Sequence changes in an 81-residue minibinder against a Mesorhizobium methyltransferase domain-containing protein

The target was a methyltransferase domain-containing protein from an unclassified Mesorhizobium.

Target sequence: MADKTPERLEWAAATLAPGPADHILEVGCGHGVLLSLLAERLTTGTITAIDRSDKMVAAARARNAGHIASGKIAIRQAELASADFSGKTFDRILAVNVNVFWLKPARELAALRRLIDAEGKLFLFFEPPSPAQAEPIAEKLAANLEANGFRVAHKTFIVLGSAQGVCIVANPA

Starting binder sequence: MTKEELKEKISYLVEQIENYLEMYHYFNKEGLDIDKEEKIKKLEILLKIAKIGYDFSDEEDKKRYKEAIKMIEELIKEIKQ

Modelled complex:
Amino acid sequence: MADKTPERLEWAAATLAPGPADHILEVGCGHGVLLSLLAERLTTGTITAIDRSDKMVAAARARNAGHIASGKIAIRQAELASADFSGKTFDRILAVNVNVFWLKPARELAALRRLIDAEGKLFLFFEPPSPAQAEPIAEKLAANLEANGFRVAHKTFIVLGSAQGVCIVANPA
Amino acid sequence: MTKEELKEKISYLVEQIENYLEMYHYFNKEGLDIDKEEKIKKLEILLKIAKIGYDFSDEEDKKRYKEAIKMIEELIKEIKQ
């Protein structure tokens, strides 16, 4: 019937804490639950979202049809490294459980470096399969960010039931 | 739950399983291992979830579920060796 919103997504929305006029990019939006949560915080702000899966994009569009019709949300199928946003920049960029960022994200972070506003913030969220893996992922995320044009501002850990979430927040360097 | 909601959840589930399997693969390569007993327990739970997802999936997603199940079974076998 109705599912409870995943705790990690409520935490992500609260942590992102966008202002009502912010322009947000979500990389890897999945089926669009977080987009719905974020839209509730915006008045004149907007959300742009991408996912490489056409099935996920279709689901996300169906879930957010009203916000798309009003112009608050735009969702498209794309891979971040090759996507063109025609000079648009974002106040907040986020990704939840997108593995490339802790693995080999040079191309992706170069793209985000061009997309992030000079005063913008990047939020990378992970909920690994085991709590013991949260700190090692955070260390790899931080190193990758520092090597690719970002400065880590802080990292946050949270207990999510039997799991542990991590968020790394970074500014353009 | 509607048929469309169930289809959406099953399709999202295989994406999540594939993402977790990618994490397990690279944890091994990067030397970020966890306790063997804990790893087996978590993979056995994931296997049960994948088999349920397979039963409810459409033809397109069944291929993805089948591959995921095979990968999980191979991982468990490898750890127990």

All structures described here were computed, and every reported effect rests on how a structure prediction model scored the interface, not on a measurement.

The first variant carried p.Lys9Glu, in helix 1 of the binder. In the starting design, which served as the first template, Lys9 formed a salt bridge with Asp3 of the target. The mutation was predicted to improve binding, and Glu9 was kept in the template. The new side chain hydrogen-bonded to and packed against target His31 and formed a salt bridge with target Arg63, while the neighboring binder residue Glu8 gave up its own contacts with His31. A likely reason is that a negative side chain suits the positive charge of Arg63.

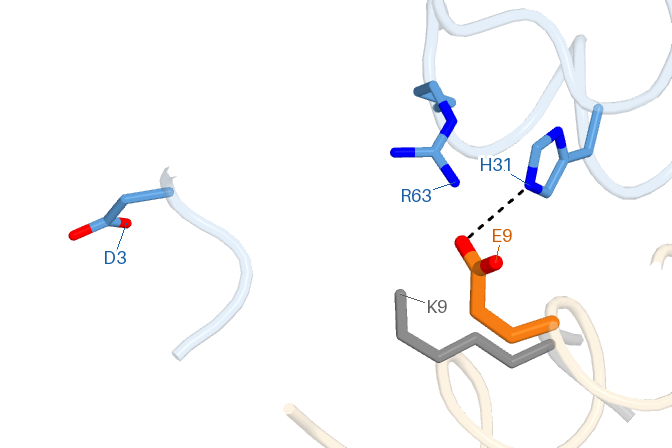
Close-up of p.Lys9Glu with target residues Asp3, His31 and Arg63 (old side chain gray, new one orange, target residues blue). Each close-up shows one of several predicted models, with close polar atoms joined by dashes; the discussion ignores those that don't recur across predictions.

The next variant was p.Leu32Phe, in the loop that follows helix 1. Leu32 made only a marginal contact with target Pro136. By the model, the variant was less likely to bind, and the template was left unchanged. Phe32 nevertheless gained contacts, packing against Ala132, Gln133 and Pro136 of the target, and binder residues Tyr26 and Phe27 also picked up new ones. The contacts therefore do not explain the loss; added surface contact was evidently not enough by itself.

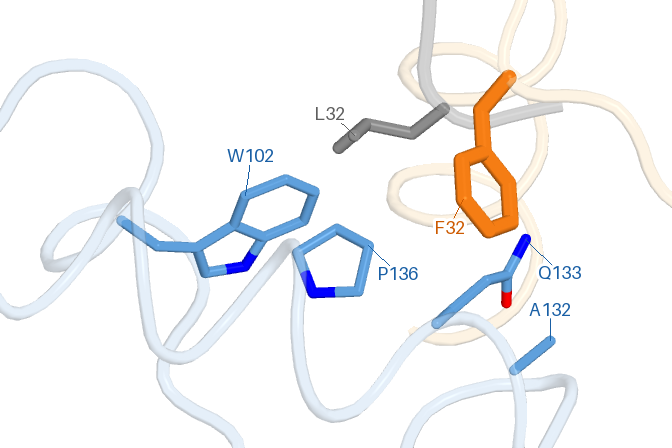
Close-up of p.Leu32Phe with target residues Trp102, Ala132, Gln133 and Pro136.

Position 9 was then changed again, with p.Glu9Asp. Glu9 held the hydrogen bond and packing to target His31 and the salt bridge to target Arg63. Predicted affinity decreased, so Glu9 stayed. Asp9 kept none of these contacts and instead lay close to target Asp3, which has the same charge. Aspartate is one carbon shorter than glutamate, and it was probably too short to reach His31 and Arg63.

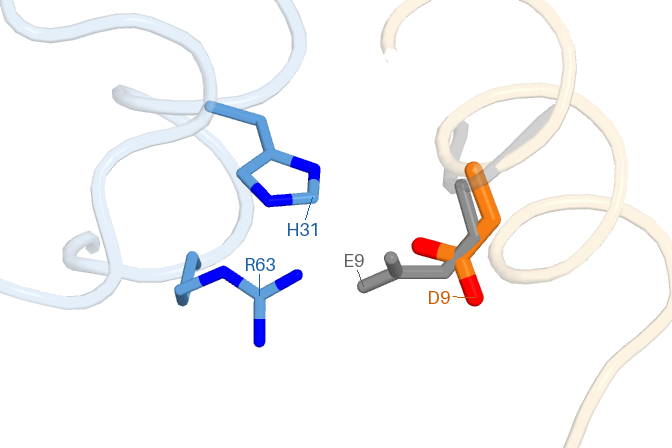
Close-up of p.Glu9Asp with target residues His31 and Arg63.

In helix 2, p.Lys42Arg replaced a lysine that had only slight contact with target Pro129. This variant was predicted to bind better than the template and became the new one. The Arg42 side chain hydrogen-bonded to the backbone of Pro129 and packed against Pro129 and Ser130 of the target. Elsewhere in the binder, Glu15 gained packing on Met56 and Glu30 on Lys140, while Met23 lost its contact with Trp102. The larger, flatter head group of arginine, which keeps the positive charge, may be what allowed the fuller contact.

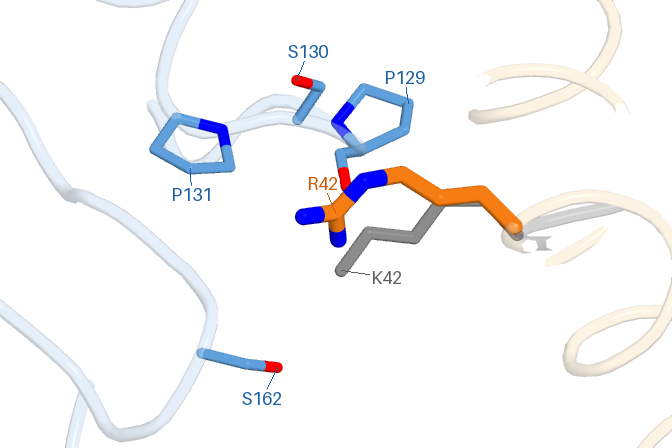
Close-up of p.Lys42Arg with target residues Pro129, Ser130, Pro131 and Ser162.

The mutation p.Tyr20Asp followed, in helix 1. The Tyr20 side chain hydrogen-bonded to the backbone of target Glu127 and packed on target Pro129. Predicted affinity decreased sharply, and Tyr20 was retained. Asp20 still touched Pro129 but no longer bonded to Glu127. At a distance from the mutation, Glu9 lost its hydrogen bond to His31 and its salt bridge to Arg63, and Tyr12 its packing on Gly30. A negative charge introduced near the acidic Glu127 is one plausible cause.

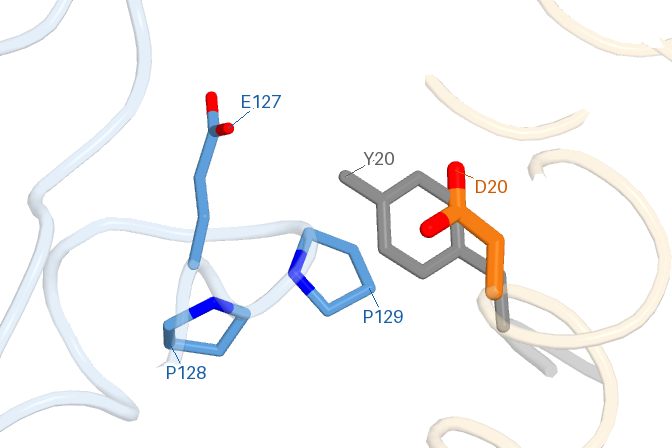
Close-up of p.Tyr20Asp with target residues Glu127, Pro128 and Pro129.

At another helix 1 position, p.Tyr24Phe removed a single hydroxyl group from a residue that packed on target Pro129. The variant was predicted to bind much worse, and the template did not change. Phe24 had little contact left with Pro129, and nearby Asn19 and Met23 each lost a contact with target Asn99. Losing the polar hydroxyl was the only chemical difference, but Tyr24 had shown no hydrogen bond in this template, so the size of the effect is not fully explained.

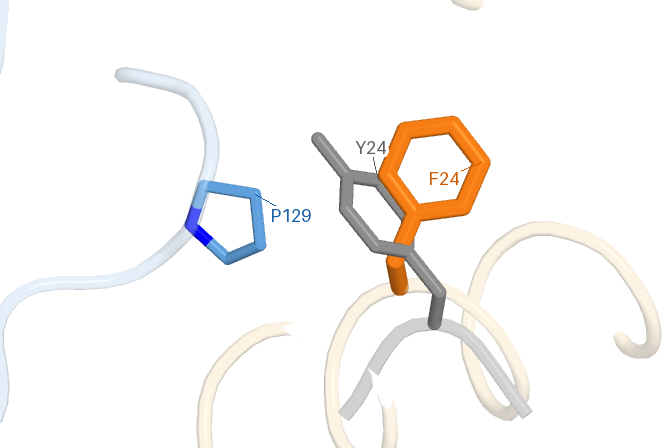
Close-up of p.Tyr24Phe, made on the template with Met23, with target residue Pro129.

The variant p.Asn19Asp altered a helix 1 residue with several polar contacts. The Asn19 side chain hydrogen-bonded to the backbone of target Asn97 and to target Asn99, and the residue's own backbone made a further hydrogen bond to Asn99. The mutation was predicted to impair binding, and it was not carried forward. Only the bond from the binder backbone to Asn99 remained. The negatively charged carboxylate probably suited this site less well than the neutral amide.

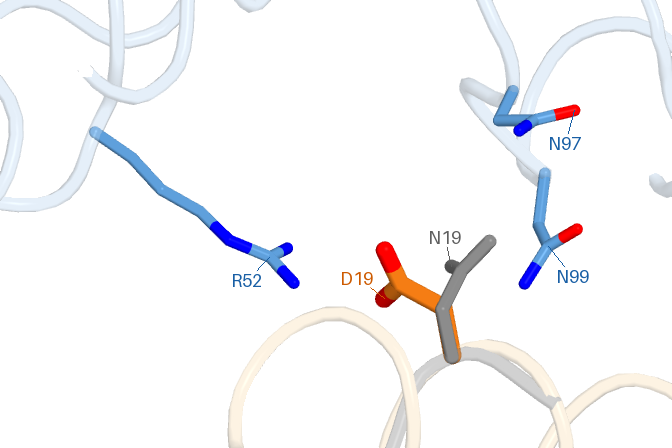
Close-up of p.Asn19Asp with target residues Arg52, Asn97 and Asn99.

Next came p.Met23Thr, again in helix 1, where Met23 packed on Asn99, Phe126 and Pro129 of the target. By the model, this variant was more likely to bind, and Thr23 entered the template. The smaller residue packed on Trp102 and Pro129. Around it, Tyr24 gained a hydrogen bond to target Ser130 and Glu22 gained packing on Leu103, whereas the Asn19 side chain lost its bond to Asn99 and Phe27 its contact with Pro129. With contacts both won and lost, the cause is uncertain; a smaller side chain may have let its neighbors settle differently.

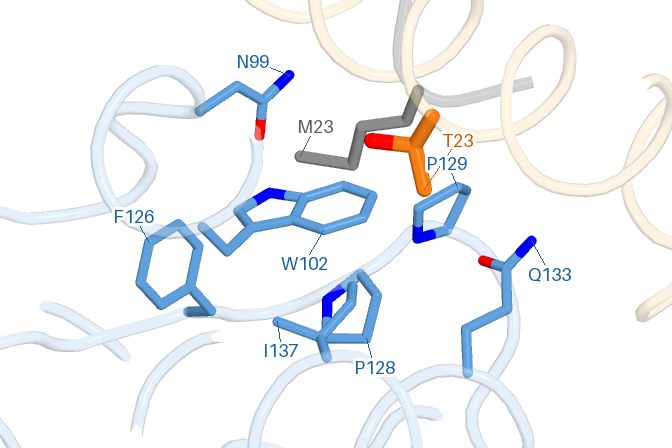
Close-up of p.Met23Thr with target residues Asn99, Trp102, Phe126, Pro128, Pro129, Gln133 and Ile137.

The variant p.Val14Ala shortened a helix 1 side chain that had no steady contact with the target. Predicted affinity was essentially unchanged, and Val14 was kept. Ala14 made no steady contact either. Two contacts elsewhere disappeared, the salt bridge from Glu8 to target Arg63 and the side-chain hydrogen bond from Asn19 to the backbone of Asn97. The neutral result fits a position that does not face the target closely.

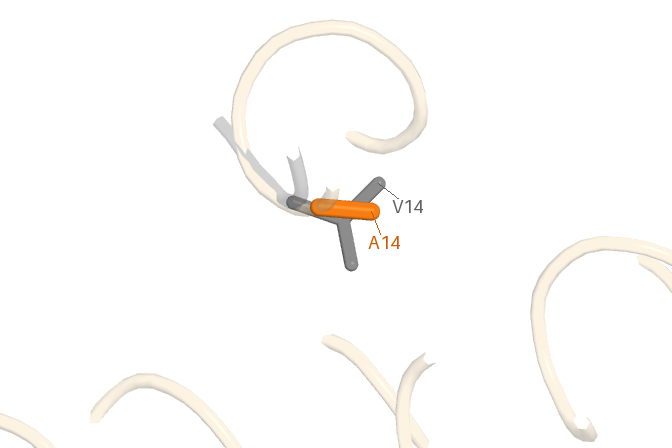
Close-up of p.Val14Ala, with no target residue close enough to be drawn.

The exchange p.Tyr24Phe was then made on the template containing Thr23. Here Tyr24 packed on target Pro129 and also hydrogen-bonded to target Ser130. The variant was again much less likely to bind, by the model, and was set aside. Phe24 kept only a weak contact with Pro129 and could not replace the bond to Ser130. Arg42 lost its packing on Ser130 and Pro131, and Glu8 its salt bridge with Arg63, although Thr23 gained a hydrogen bond to Asn99. The missing hydroxyl is the probable origin of the loss.

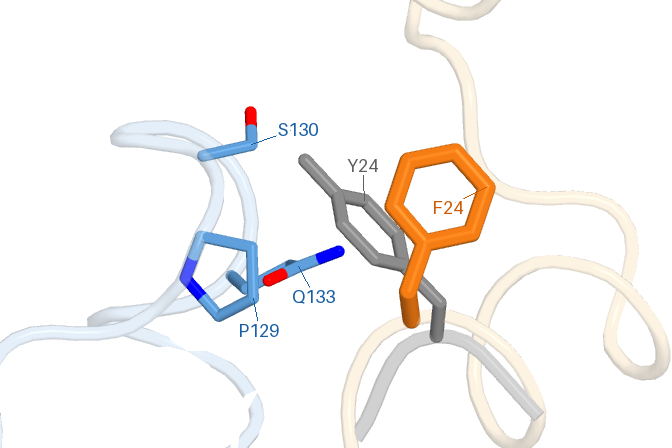
Close-up of p.Tyr24Phe, made on the template with Thr23, with target residues Pro129, Ser130 and Gln133.

Position 20 was revisited with p.Tyr20Asn. Tyr20 still packed on target Pro129 and hydrogen-bonded through its side chain to the backbone of Glu127. The variant was predicted to bind about as well as the template, which was left as it was. Asn20 lost the bond to Glu127 but kept the contact with Pro129, and Thr23 gained a hydrogen bond to Asn99. Asparagine is close to aspartate in size but neutral, so the charge was probably what harmed the aspartate variant, although the two were made on different templates.

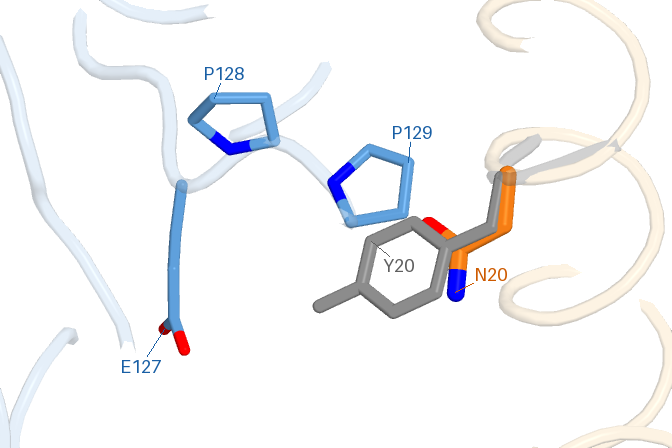
Close-up of p.Tyr20Asn with target residues Glu127, Pro128 and Pro129.

The variant p.Asp58Leu lay in the loop before helix 3, where Asp58 formed a salt bridge with target Lys55. It was predicted to bind much worse, and Asp58 was retained. The model no longer placed the binder on the target with confidence, so no new contacts can be described. Leucine carries no charge and cannot pair with Lys55, which probably contributed.

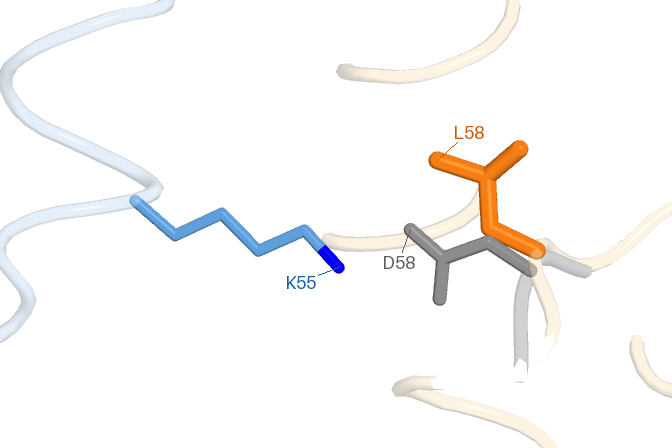
Close-up of p.Asp58Leu, laid onto the pose of the earlier design, with target residue Lys55.

A third substitution of Tyr24, p.Tyr24Met, replaced the ring with a flexible, nonpolar chain. The template residue packed on Pro129 and hydrogen-bonded to Ser130 of the target. Binding was predicted to be worse, and Tyr24 stayed in place. Met24 preserved the packing on Pro129 but not the bond to Ser130. Glu8, Asn19 and Arg42 also lost contacts with Arg63, the Asn97 backbone and Pro131, respectively. As with phenylalanine, the absence of the hydroxyl is a likely factor.

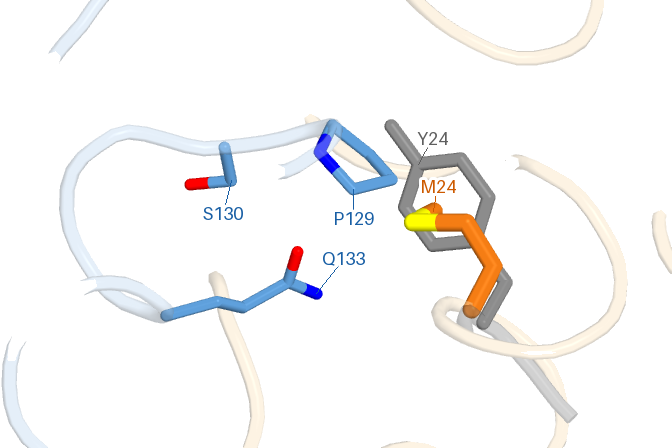
Close-up of p.Tyr24Met with target residues Pro129, Ser130 and Gln133.

Near the start of helix 1, p.Glu5Lys reversed the charge of a residue without steady target contact. Predicted affinity stayed about the same, and Glu5 was kept. Lys5 made no steady contact, although Tyr26 gained a hydrogen bond to target Lys140. The position is probably too remote for its charge to matter much.

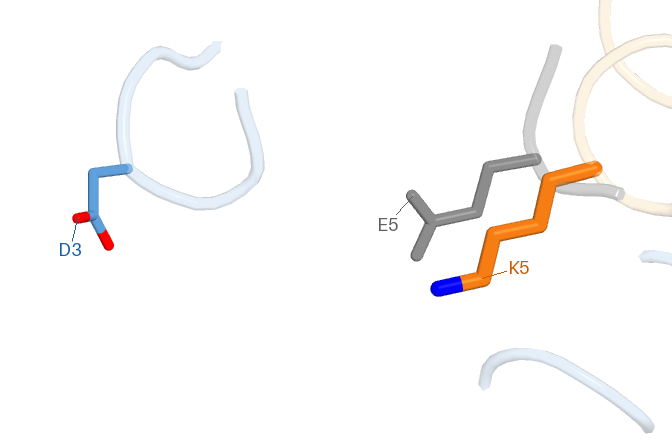
Close-up of p.Glu5Lys with target residue Asp3.

The variant p.Glu8Met changed a helix 1 residue that packed on target Ala59 and formed a salt bridge with target Arg63. It was predicted to bind no better and no worse than the template, and Glu8 remained. Met8 still packed on Ala59 but lost the salt bridge, and Arg42 lost its packing on Ser130. Since Glu9 also paired with Arg63, the charge at position 8 may have been partly redundant.

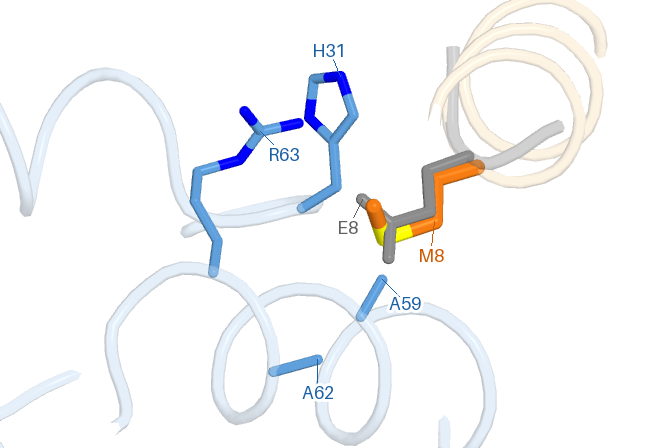
Close-up of p.Glu8Met with target residues His31, Ala59, Ala62 and Arg63.

The mutation p.Glu22Tyr affected a helix 1 residue that hydrogen-bonded to target Asn99 and packed on target Leu103. Predicted affinity fell steeply, and the template kept Glu22. The model gave no reliable placement for this variant, so its contacts cannot be read. The bulk of the aromatic ring may not have fitted where glutamate had.

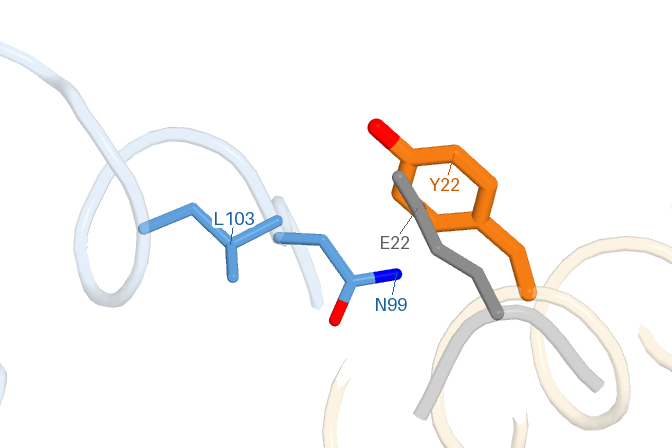
Close-up of p.Glu22Tyr with target residues Asn99 and Leu103.

At the flexible start of the binder, p.Met1Phe replaced a methionine that packed on Met1 of the target. No real change in binding was predicted, and the binder's Met1 was kept. Phe1 had no steady target contact, which suggests that the original contact contributed little.

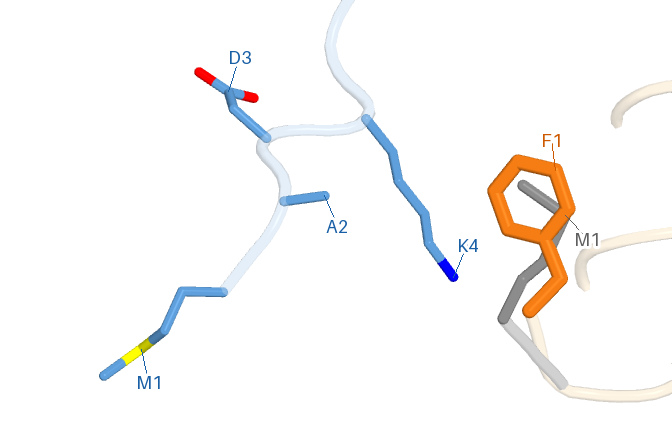
Close-up of p.Met1Phe with target residues Met1, Ala2, Asp3 and Lys4.

The same binder position was changed in p.Met1Leu, starting from the same contact with the target's Met1. The model again predicted binding on a par with the template, which was not altered. Leu1 packed on target Lys4 instead, in keeping with a chain end that tolerates different nonpolar side chains.

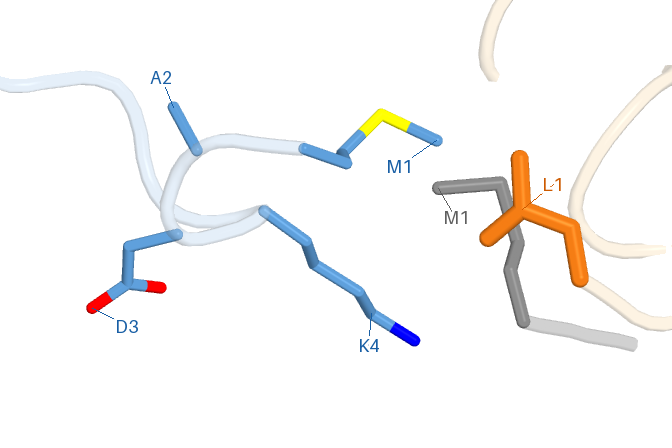
Close-up of p.Met1Leu with target residues Met1, Ala2, Asp3 and Lys4.

The best design overall was therefore p.Lys9Glu/Met23Thr/Lys42Arg, which was predicted to bind far better than the starting design.

Final binder sequence: MTKEELKEEISYLVEQIENYLETYHYFNKEGLDIDKEEKIKRLEILLKIAKIGYDFSDEEDKKRYKEAIKMIEELIKEIKQ

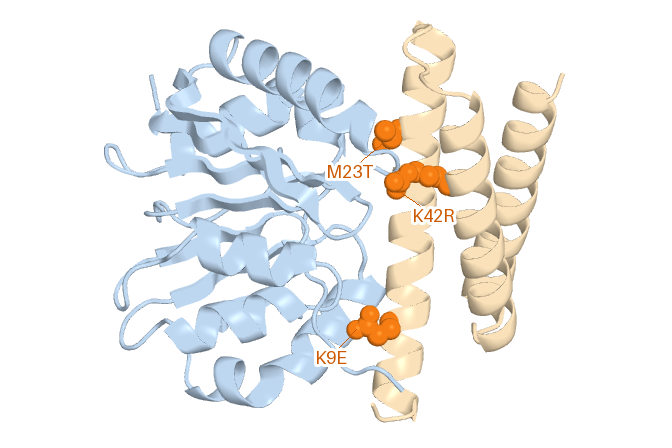
The whole final complex, with the target in pale blue, the binder in pale orange and the side chains that differ from the start as orange spheres.

The predictions favor a binder that lays helix 1 across this target and supports it from helix 2 and the loop before helix 3. Position 9 calls for a negative side chain long enough to reach His31 and Arg63: glutamate served, whereas lysine and aspartate ranked lower. Position 24 favors tyrosine, which can both pack on Pro129 and hydrogen-bond to Ser130; phenylalanine and methionine each fell short. Position 19 favors the neutral amide of asparagine near Asn97 and Asn99. Position 42 favors arginine over lysine beside the loop at Pro129 to Pro131, and in the final model its side chain also hydrogen-bonded to the backbone of Ser162. Threonine was preferred to methionine at position 23, for reasons the contacts leave open.

Asp58 is best kept opposite Lys55, and Glu22 beside Asn99 and Leu103, although only one replacement was tried at each. Position 20 accepted tyrosine or asparagine but not aspartate, so a negative charge near Glu127 is best avoided. Extra bulk is no safe route to improvement, as phenylalanine at position 32 showed. Positions 1, 5, 8 and 14 tolerated the changes tried and offer some freedom. Tyr12, Tyr26 and Phe27 make broad contacts in the final model, but they were never varied, so their importance remains an inference.